# Nanobody replacements against a Rieske 2Fe-2S domain-containing protein

Target, a Rieske 2Fe-2S domain-containing protein from a Deltaproteobacteria bacterium: MRKKSPQQRVKSEDIPEGGMTTTKAGTREILLARVDGKIYAIDNACGHSGYPLHKGTLDGYVVTCGWHDARFDVRSGAVLSPGRDLKPIKRFRVVDADDGTIKIGEEK

Starting nanobody, numbered sequentially along the chain: QVQLVESGGGLVQAGGSLRLACIASGRNTDFSAMAWFRQAPGKEREFVAAILLDLDITYYGESVKGRFTISRDNAKNTVYLQMNRLKPEDTAVYFCAAVYILYGSVLEAKYYDFWGQGTQVTVSS

Here is the predicted structure of the unmutated complex.
């Protein structure tokens, strides 16, 4: 049986609307953002620069990287800023655990 | 091979409504995104609306936000564009586009691999 990587504990209630925080799952740092009541999870590395996205700004569903102002939809990882040949940022499944914490899974 | 066919265009007076449809057919229509773009004579192709088909997340150009709605059928091989409160500035050929995997902005035409022939929408004063 394959062991699941440890995940940093984060409570759902600790992420306010329009707020961002991070968690770790294995070797990945993952951005958590609340938009319209729902928590979304994407890789925290800006697809343009690798800069930590949580240090940027979130306006609605749009996260703007603080380094070069690349913009992404935190709900999908979709690229929104023009003129950039980037893949969508990897997104993760968010599951509410019984203890009020957030579990992060692969999206399939 | 995949084919996209638009329908529903026509002539309408300002303030009126039209509903466009785009039907995808072929061996593999499992697109991640479908979109509408438009082009008026002498102008560059303009983003109108897009939908991420697995997530039902939608995007709109600023000039149509609040007036146009993109949607899809349950089988995810047809998308619609409901166009309300039409203005003469909406006059254009409307193209349906699709892609299996986006490698850039959802708002830019160059990242869509499959295109329909277009349908003319004409809005008279």
């Amino acid at each position: 049986m394959r062991k699941k990587s440890p995940q940093q504990r984060v409570k759902s209630e600790d992420i306010p609307e329009g707020g961002m925080t991070t968690t770790k799952a294995g070797t990945r740092e993952i951005l958590l953002a609340r938009v319209d009541g729902k928590i979304y999870a994407i890789d925290n590395a800006c697809g343009h620069s690798g800069y930590p996205l949580h240090k940027g700004t979130l306006d609605g569903y749009v996260v703007t990287c603080g380094w070069h102002d690349a913009r992404f939809d935190v709900r999908s990882g979709a690229v929104l800023s023009p003129g950039r040949d980037l893949k969508p940022i990897k997104r993760f499944r968010v599951v509410d655990a019984d203890d009020g914490t957030i579990k992060i899974g692969e999206e399939k | 091979q995949v084919q996209l066919v638009e329908s529903g265009g026509g002539l309408v007076q300002a303030g009126g409504s039209l509903r466009l449809a785009c039907i995808a057919s072929g061996r593999n229509t499992d697109f991640s995104a479908m979109a509408w773009f438009r082009q008026a004579p002498g102008k560059e192709r303009e983003f109108v609306a897009a939908i991420l088909l697995d997530l039902d997340i939608t995007y709109y150009g600023e000039s149509v936000k609040g007036r146009f709605t993109i949607s899809r059928d349950n089988a995810k091989n047809t998308v619609y564009l409901q166009m309300n409160r039409l203005k003469p500035e909406d006059t254009a050929v409307y193209f349906c586009a699709a892609v299996y995997i986006l490698y850039g902005s959802v708002l830019e035409a160059k990242y869509y691999d499959f295109w329909g022939q277009g349908t003319q929408v004409t809005v008279s004063s």

All structures and binding outcomes here were computational predictions, with no experiment behind them.

## V106N

The nanobody's V106, in CDR3, formed a backbone-to-backbone hydrogen bond with target V79. Following V106N, the target was predicted to be bound far more weakly than by the baseline, the starting design. The mutant could not be placed reliably. Asparagine can make the same backbone bond, so the branched, nonpolar valine side chain probably helped hold this stretch in position.

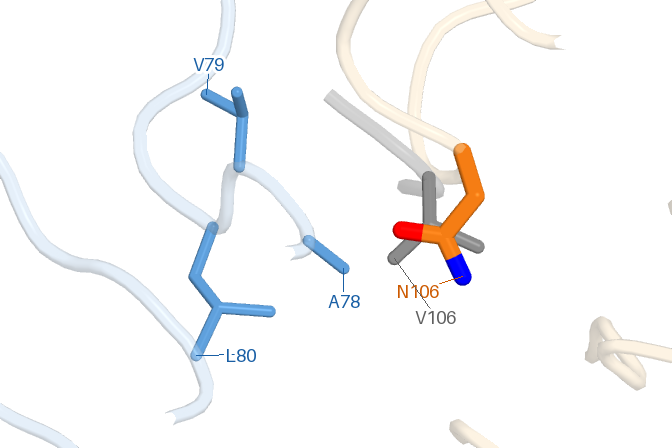
V106N beside target A78, V79 and L80, with the old side chain in gray, the new one in orange and target residues in blue. These views use one predicted model apiece and draw its polar contacts as dashes; the text follows the consensus of the predictions, so the two can differ.

## K110N

K110, in CDR3, formed a salt bridge with target D85. Swapping in K110N gave a weaker predicted binder, whose position on the target was uncertain. Asparagine is shorter than lysine and uncharged, so losing the charge pair was the likely cost.

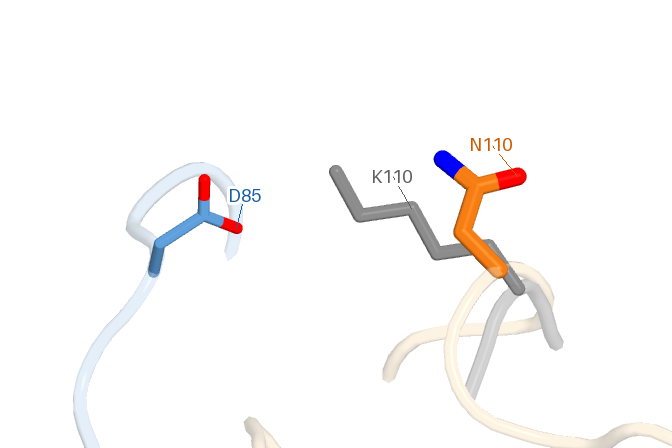
K110N beside target D85.

## S105M

S105, in CDR3, lay against target V79 and hydrogen-bonded to the backbone of target L80. S105M was expected to weaken binding greatly. No dependable binding mode emerged. Methionine lacks serine's hydroxyl and may have been too long to fit so near the target's loop.

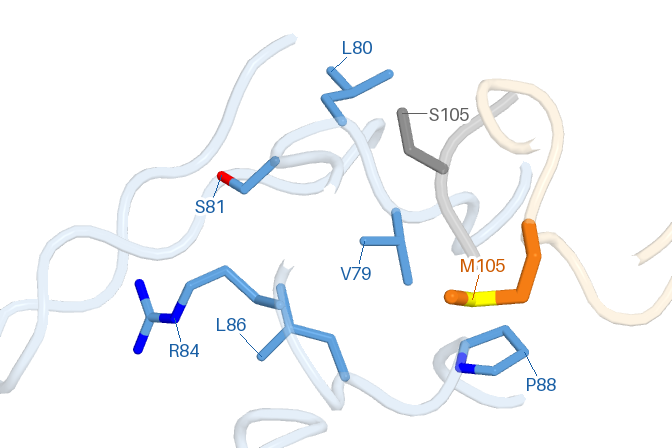
S105M among target V79, L80, S81, R84, L86 and P88.

## S105G

This replacement removed the side chain of the same serine, next to target V79 and L80. Judged against the baseline, S105G conferred diminished predicted binding, though the loss was smaller than with methionine. The pose was again uncertain. Glycine could hardly have crowded the site, which suggested that the hydroxyl, or serine's more restrained backbone, contributed something of its own.

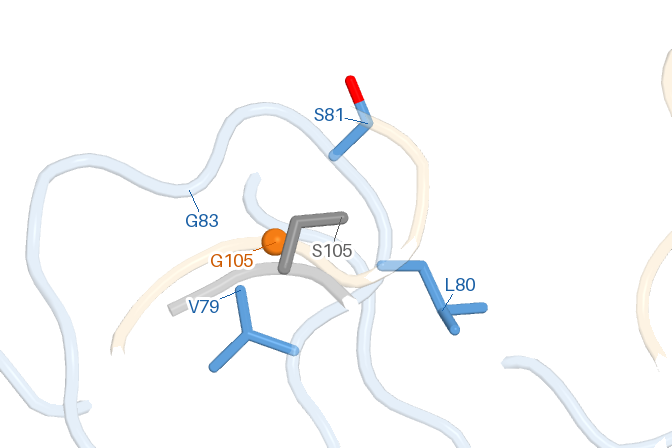
S105G beside target V79, L80, S81 and G83.

## I101G

I101, in CDR3, had no consistent contact with the target. Following I101G, the target was predicted to be bound better than by the baseline, and this mutant became the new baseline. G101 also stayed out of steady contact, so the interface did not explain the gain. Glycine may have let CDR3 settle into a more suitable shape.

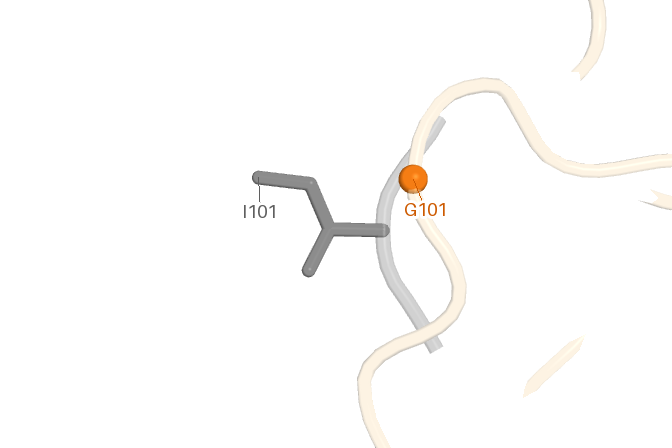
I101G, with no target residue near enough to be drawn.

## Y103W

In the baseline, CDR3's Y103 only grazed target L86, K87 and P88. With Y103W swapped in, the nanobody ended up a weaker predicted binder. Tryptophan brushed the same residues just as lightly. The larger ring apparently found no extra surface to cover, although the contacts gave no clear cause for the decline.

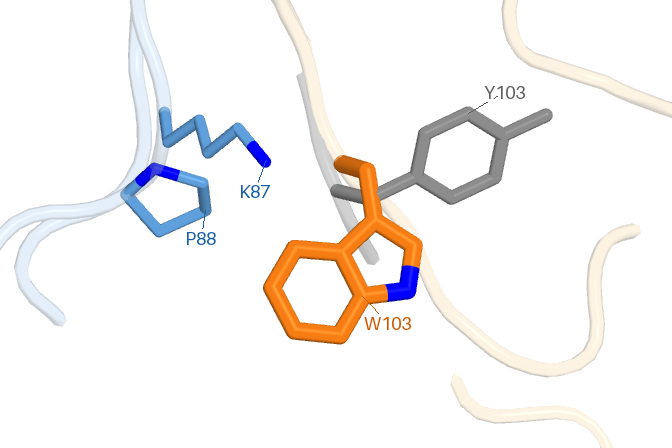
Y103W near target K87 and P88.

## Y103R

The same tyrosine, at the edge of target L86, K87 and P88, was next exchanged for arginine. Y103R was expected to improve binding, and it joined I101G in the baseline. Arginine's contacts were equally faint, and no salt bridge appeared. A flexible, charged side chain may have suited this fringe position better than a ring, but the contacts did not show why.

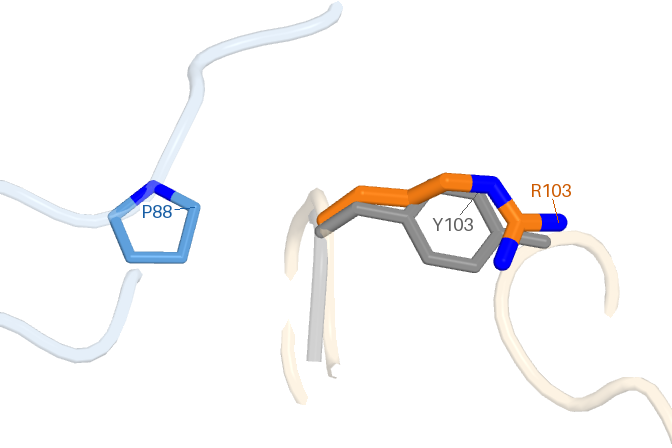
Y103R near target P88.

## S105V

S105 now rested against target V79 and hydrogen-bonded to the backbone of target S81. Compared with the baseline, S105V conferred greatly diminished predicted binding. Valine touched V79 and S81, but the hydrogen bond was gone. A branched, nonpolar group beside the target's polar backbone was probably a poor substitute for a hydroxyl, even though it kept contact.

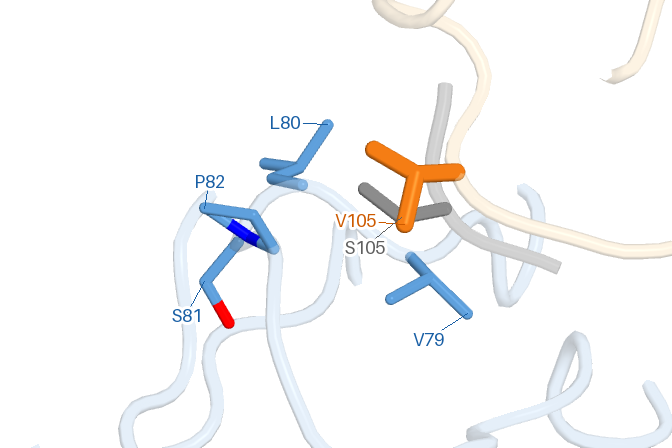
S105V beside target V79, L80, S81 and P82.

## Y59G

Y59, in CDR2, hydrogen-bonded to target D73, on a strand, and S76, in a loop, while leaning against D73 and L80. Following Y59G, the target was predicted to be bound far more weakly than by the baseline. The mutant had no trustworthy pose. Removing both ring and hydroxyl probably took away a main anchor of CDR2.

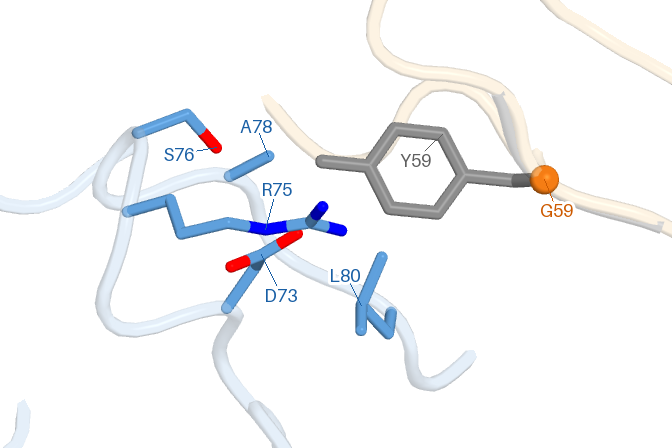
Y59G laid onto the earlier design's pose, beside target D73, R75, S76, A78 and L80.

## Y59M

Here methionine took the place of the tyrosine that reached target D73, S76 and L80. Swapping in Y59M left a much weaker predicted binder, again without a reliable placement. Nonpolar bulk alone was evidently insufficient. The site seemed to need tyrosine's rigid ring, its hydroxyl or both, a distinction these mutants could not settle.

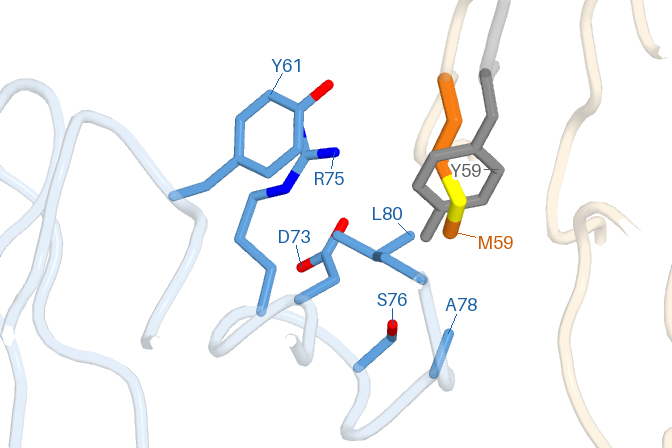
Y59M among target Y61, D73, R75, S76, A78 and L80.

## L55M and L107V

L55, in CDR2, sat against target S76 and R91, and L107, in CDR3, against target L80 and S81. Together, L55M and L107V were expected to improve binding, and both entered the baseline. M55 kept leucine's partners, while V107 met target P82 instead. Flexible methionine may have fitted better along R91, or compact valine may have suited the proline ring. Neither replacement was tested alone, so the credit belonged to the pair.

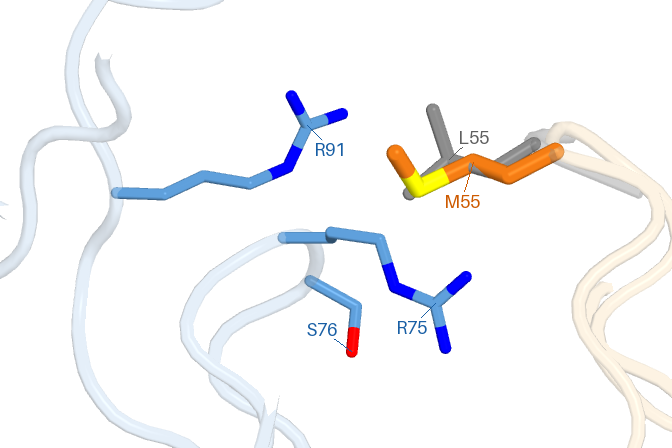
L55M beside target R75, S76 and R91.

## M55P and R103S

M55 contacted target S76 and R91, while R103 skimmed target L86, K87 and P88. Judged against the baseline, M55P with R103S conferred diminished predicted binding. P55 had no lasting contact with the target, whereas S103 kept the same light touch as arginine. Proline's short reach and constrained backbone offered a plausible reason, but the loss of arginine could also have contributed.

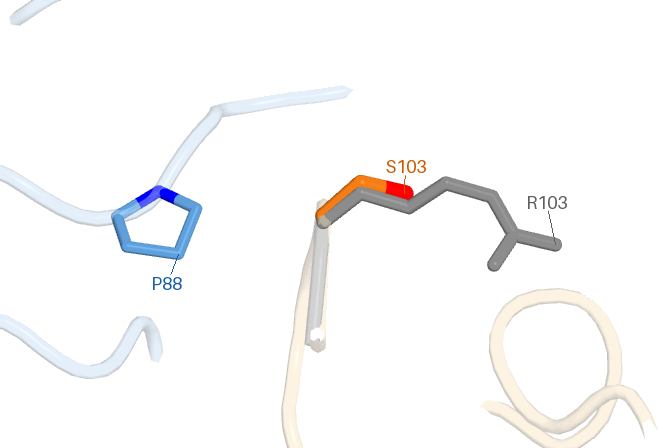
R103S near target P88.

## Y111R

Y111, in CDR3, hydrogen-bonded to target D85, which was also the partner of the nanobody's K110. Following Y111R, the target was predicted to be bound far more weakly than by the baseline. R111 formed a salt bridge with D85, but K110 lost its own. The neighboring positive charges may have competed for the aspartate, and arginine also gave up whatever support the tyrosine ring provided.

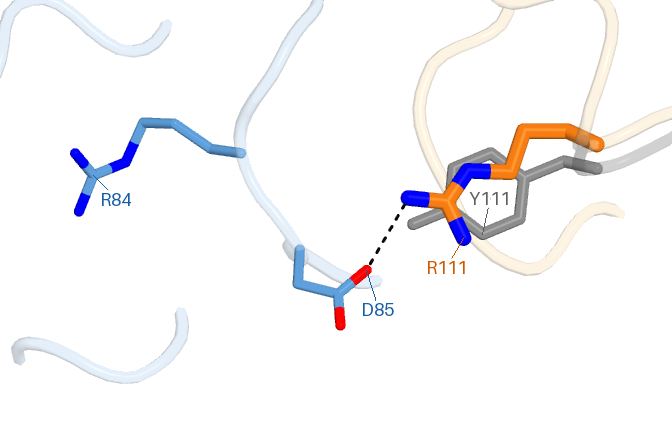
Y111R beside target R84 and D85.

## S105D

By this point S105 hydrogen-bonded to the backbone of target V79 and S81 and nestled against V79. With S105D swapped in, the nanobody ended up a far weaker predicted binder, with no well-defined pose. Aspartate normally accepts hydrogen bonds and cannot donate one as serine can, and its charge would be costly to bury near backbone carbonyls. Taken with the methionine, glycine and valine mutants, this suggested a site suited to a small, neutral hydroxyl side chain.

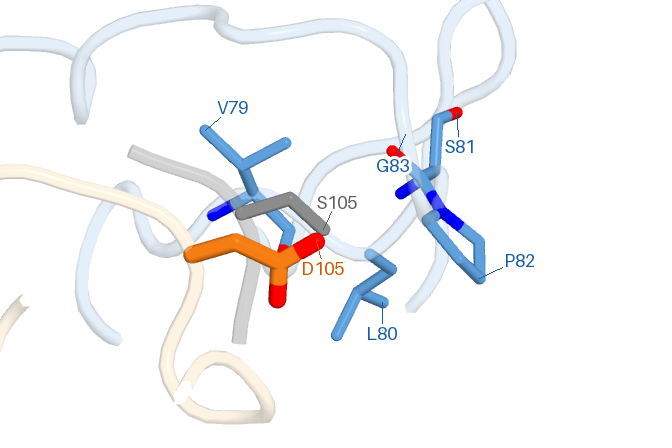
S105D beside target V79, L80, S81, P82 and G83.

## G104N

G104, in CDR3, made only glancing contact with target V79, L86 and P88. G104N was expected to weaken binding sharply. Asparagine lay against L86 and hydrogen-bonded to its backbone. However, the nanobody's S105 lost its bond to the V79 backbone, and both K110 and Y111 lost their hold on target D85. Making room for a side chain probably shifted CDR3, sacrificing more than the local gain was worth.

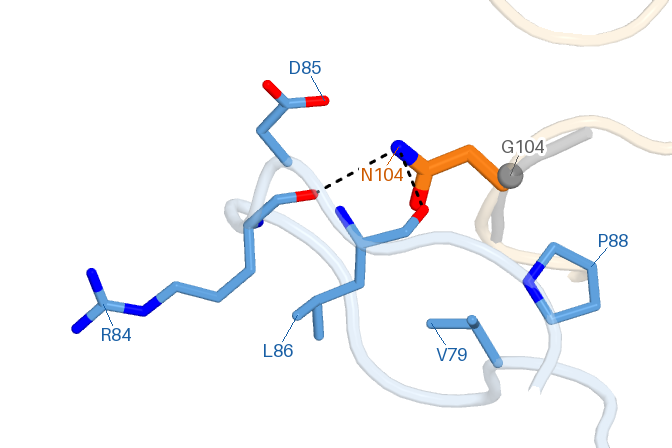
G104N among target V79, R84, D85, L86 and P88.

## R103F

R103 remained on the margin of target L86, K87 and P88. Relative to the baseline, R103F conferred diminished predicted binding. Phenylalanine touched the same residues just as faintly, so the contacts again offered no explanation. The result did agree with the earlier preference for arginine over an aromatic ring, perhaps because the position stayed largely exposed to solvent.

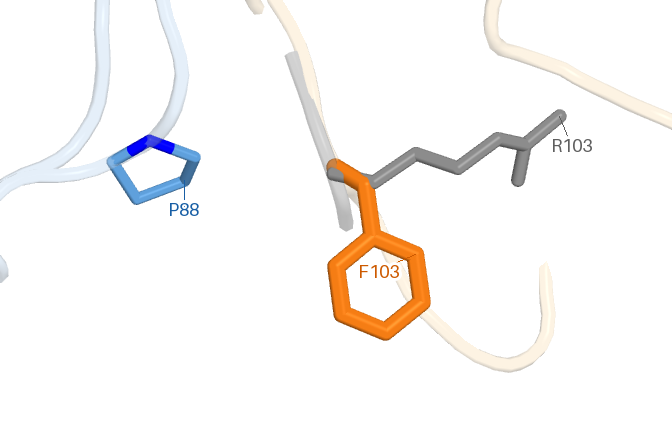
R103F near target P88.

## Y111I

This replacement put isoleucine where Y111 hydrogen-bonded to target D85. Following Y111I, the target was predicted to be bound much more weakly than by the baseline. Shorter and nonpolar, I111 kept no steady contact with the target. Together with the arginine mutant, it suggested that D85 was best met here by a long, neutral hydrogen-bond donor working alongside K110.

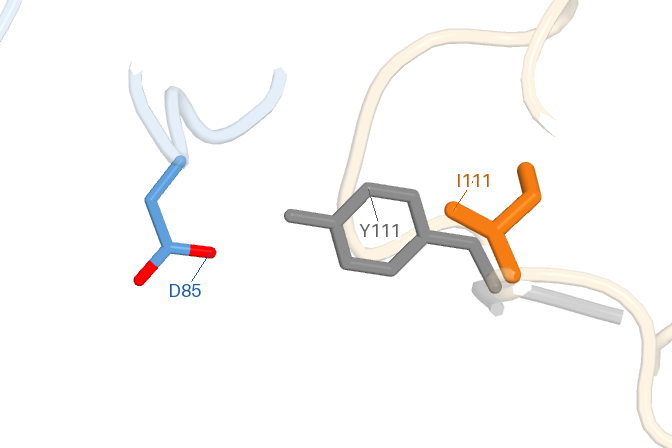
Y111I near target D85.

## I57V

I57, in CDR2, rested against target R75. Swapping in I57V gave a weaker predicted binder. Valine still touched R75, but with one carbon fewer it probably covered less of the arginine's nonpolar stem.

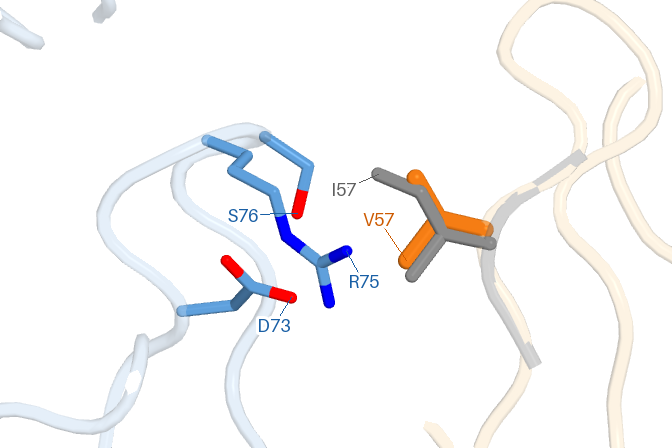
I57V beside target D73, R75 and S76.

## The resulting design

The best design carried L55M, I101G, Y103R and L107V. It was predicted to bind far better than the starting nanobody, and its interface was modelled with confidence.

Final sequence: QVQLVESGGGLVQAGGSLRLACIASGRNTDFSAMAWFRQAPGKEREFVAAILLDMDITYYGESVKGRFTISRDNAKNTVYLQMNRLKPEDTAVYFCAAVYGLRGSVVEAKYYDFWGQGTQVTVSS

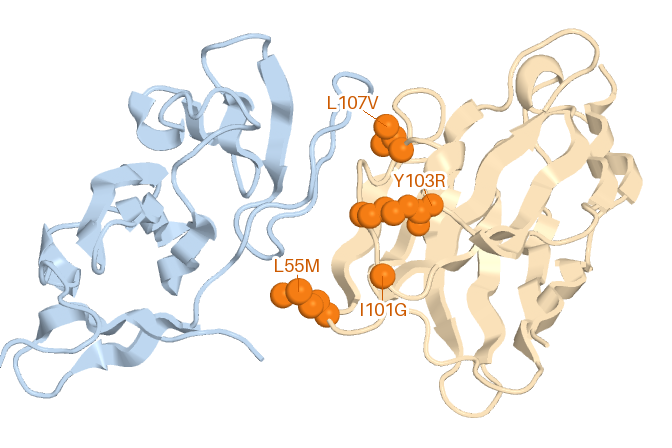
The whole final complex, with the target in pale blue, the nanobody in pale orange and the side chains that differ from the start as orange spheres.

## What the predictions favored for this target

The modelled site consisted mostly of loops, and CDR3 gripped the target from V79 to D85. The predictions favored a small hydroxyl side chain at nanobody position 105 to bond with the target's backbone, flanked by glycine at 104 and nonpolar valine at 106. Target D85 was best served by the nanobody's charged K110 together with neutral Y111. Nanobody V107 and E108 lay against target P82, and E108 also bonded to the G83 backbone, though its importance went untested.

In CDR2, the predictions favored tyrosine at 59 to engage target D73, S76 and L80, and isoleucine over valine at 57 against target R75. Nonpolar M55 covered target S76 and R91, and was favored in combination with V107. The other gains came from positions with little or no contact, glycine at 101 and arginine at 103, which made the interface's margins look like the more promising place to vary.

The predictions argued against adding a side chain at 104, putting bulk or negative charge at 105, removing the ring and hydroxyl at 59 or 111, or dropping the charge at 110. A new salt bridge or hydrogen bond did not improve predicted binding when it came at the expense of the existing contacts with target V79 or D85.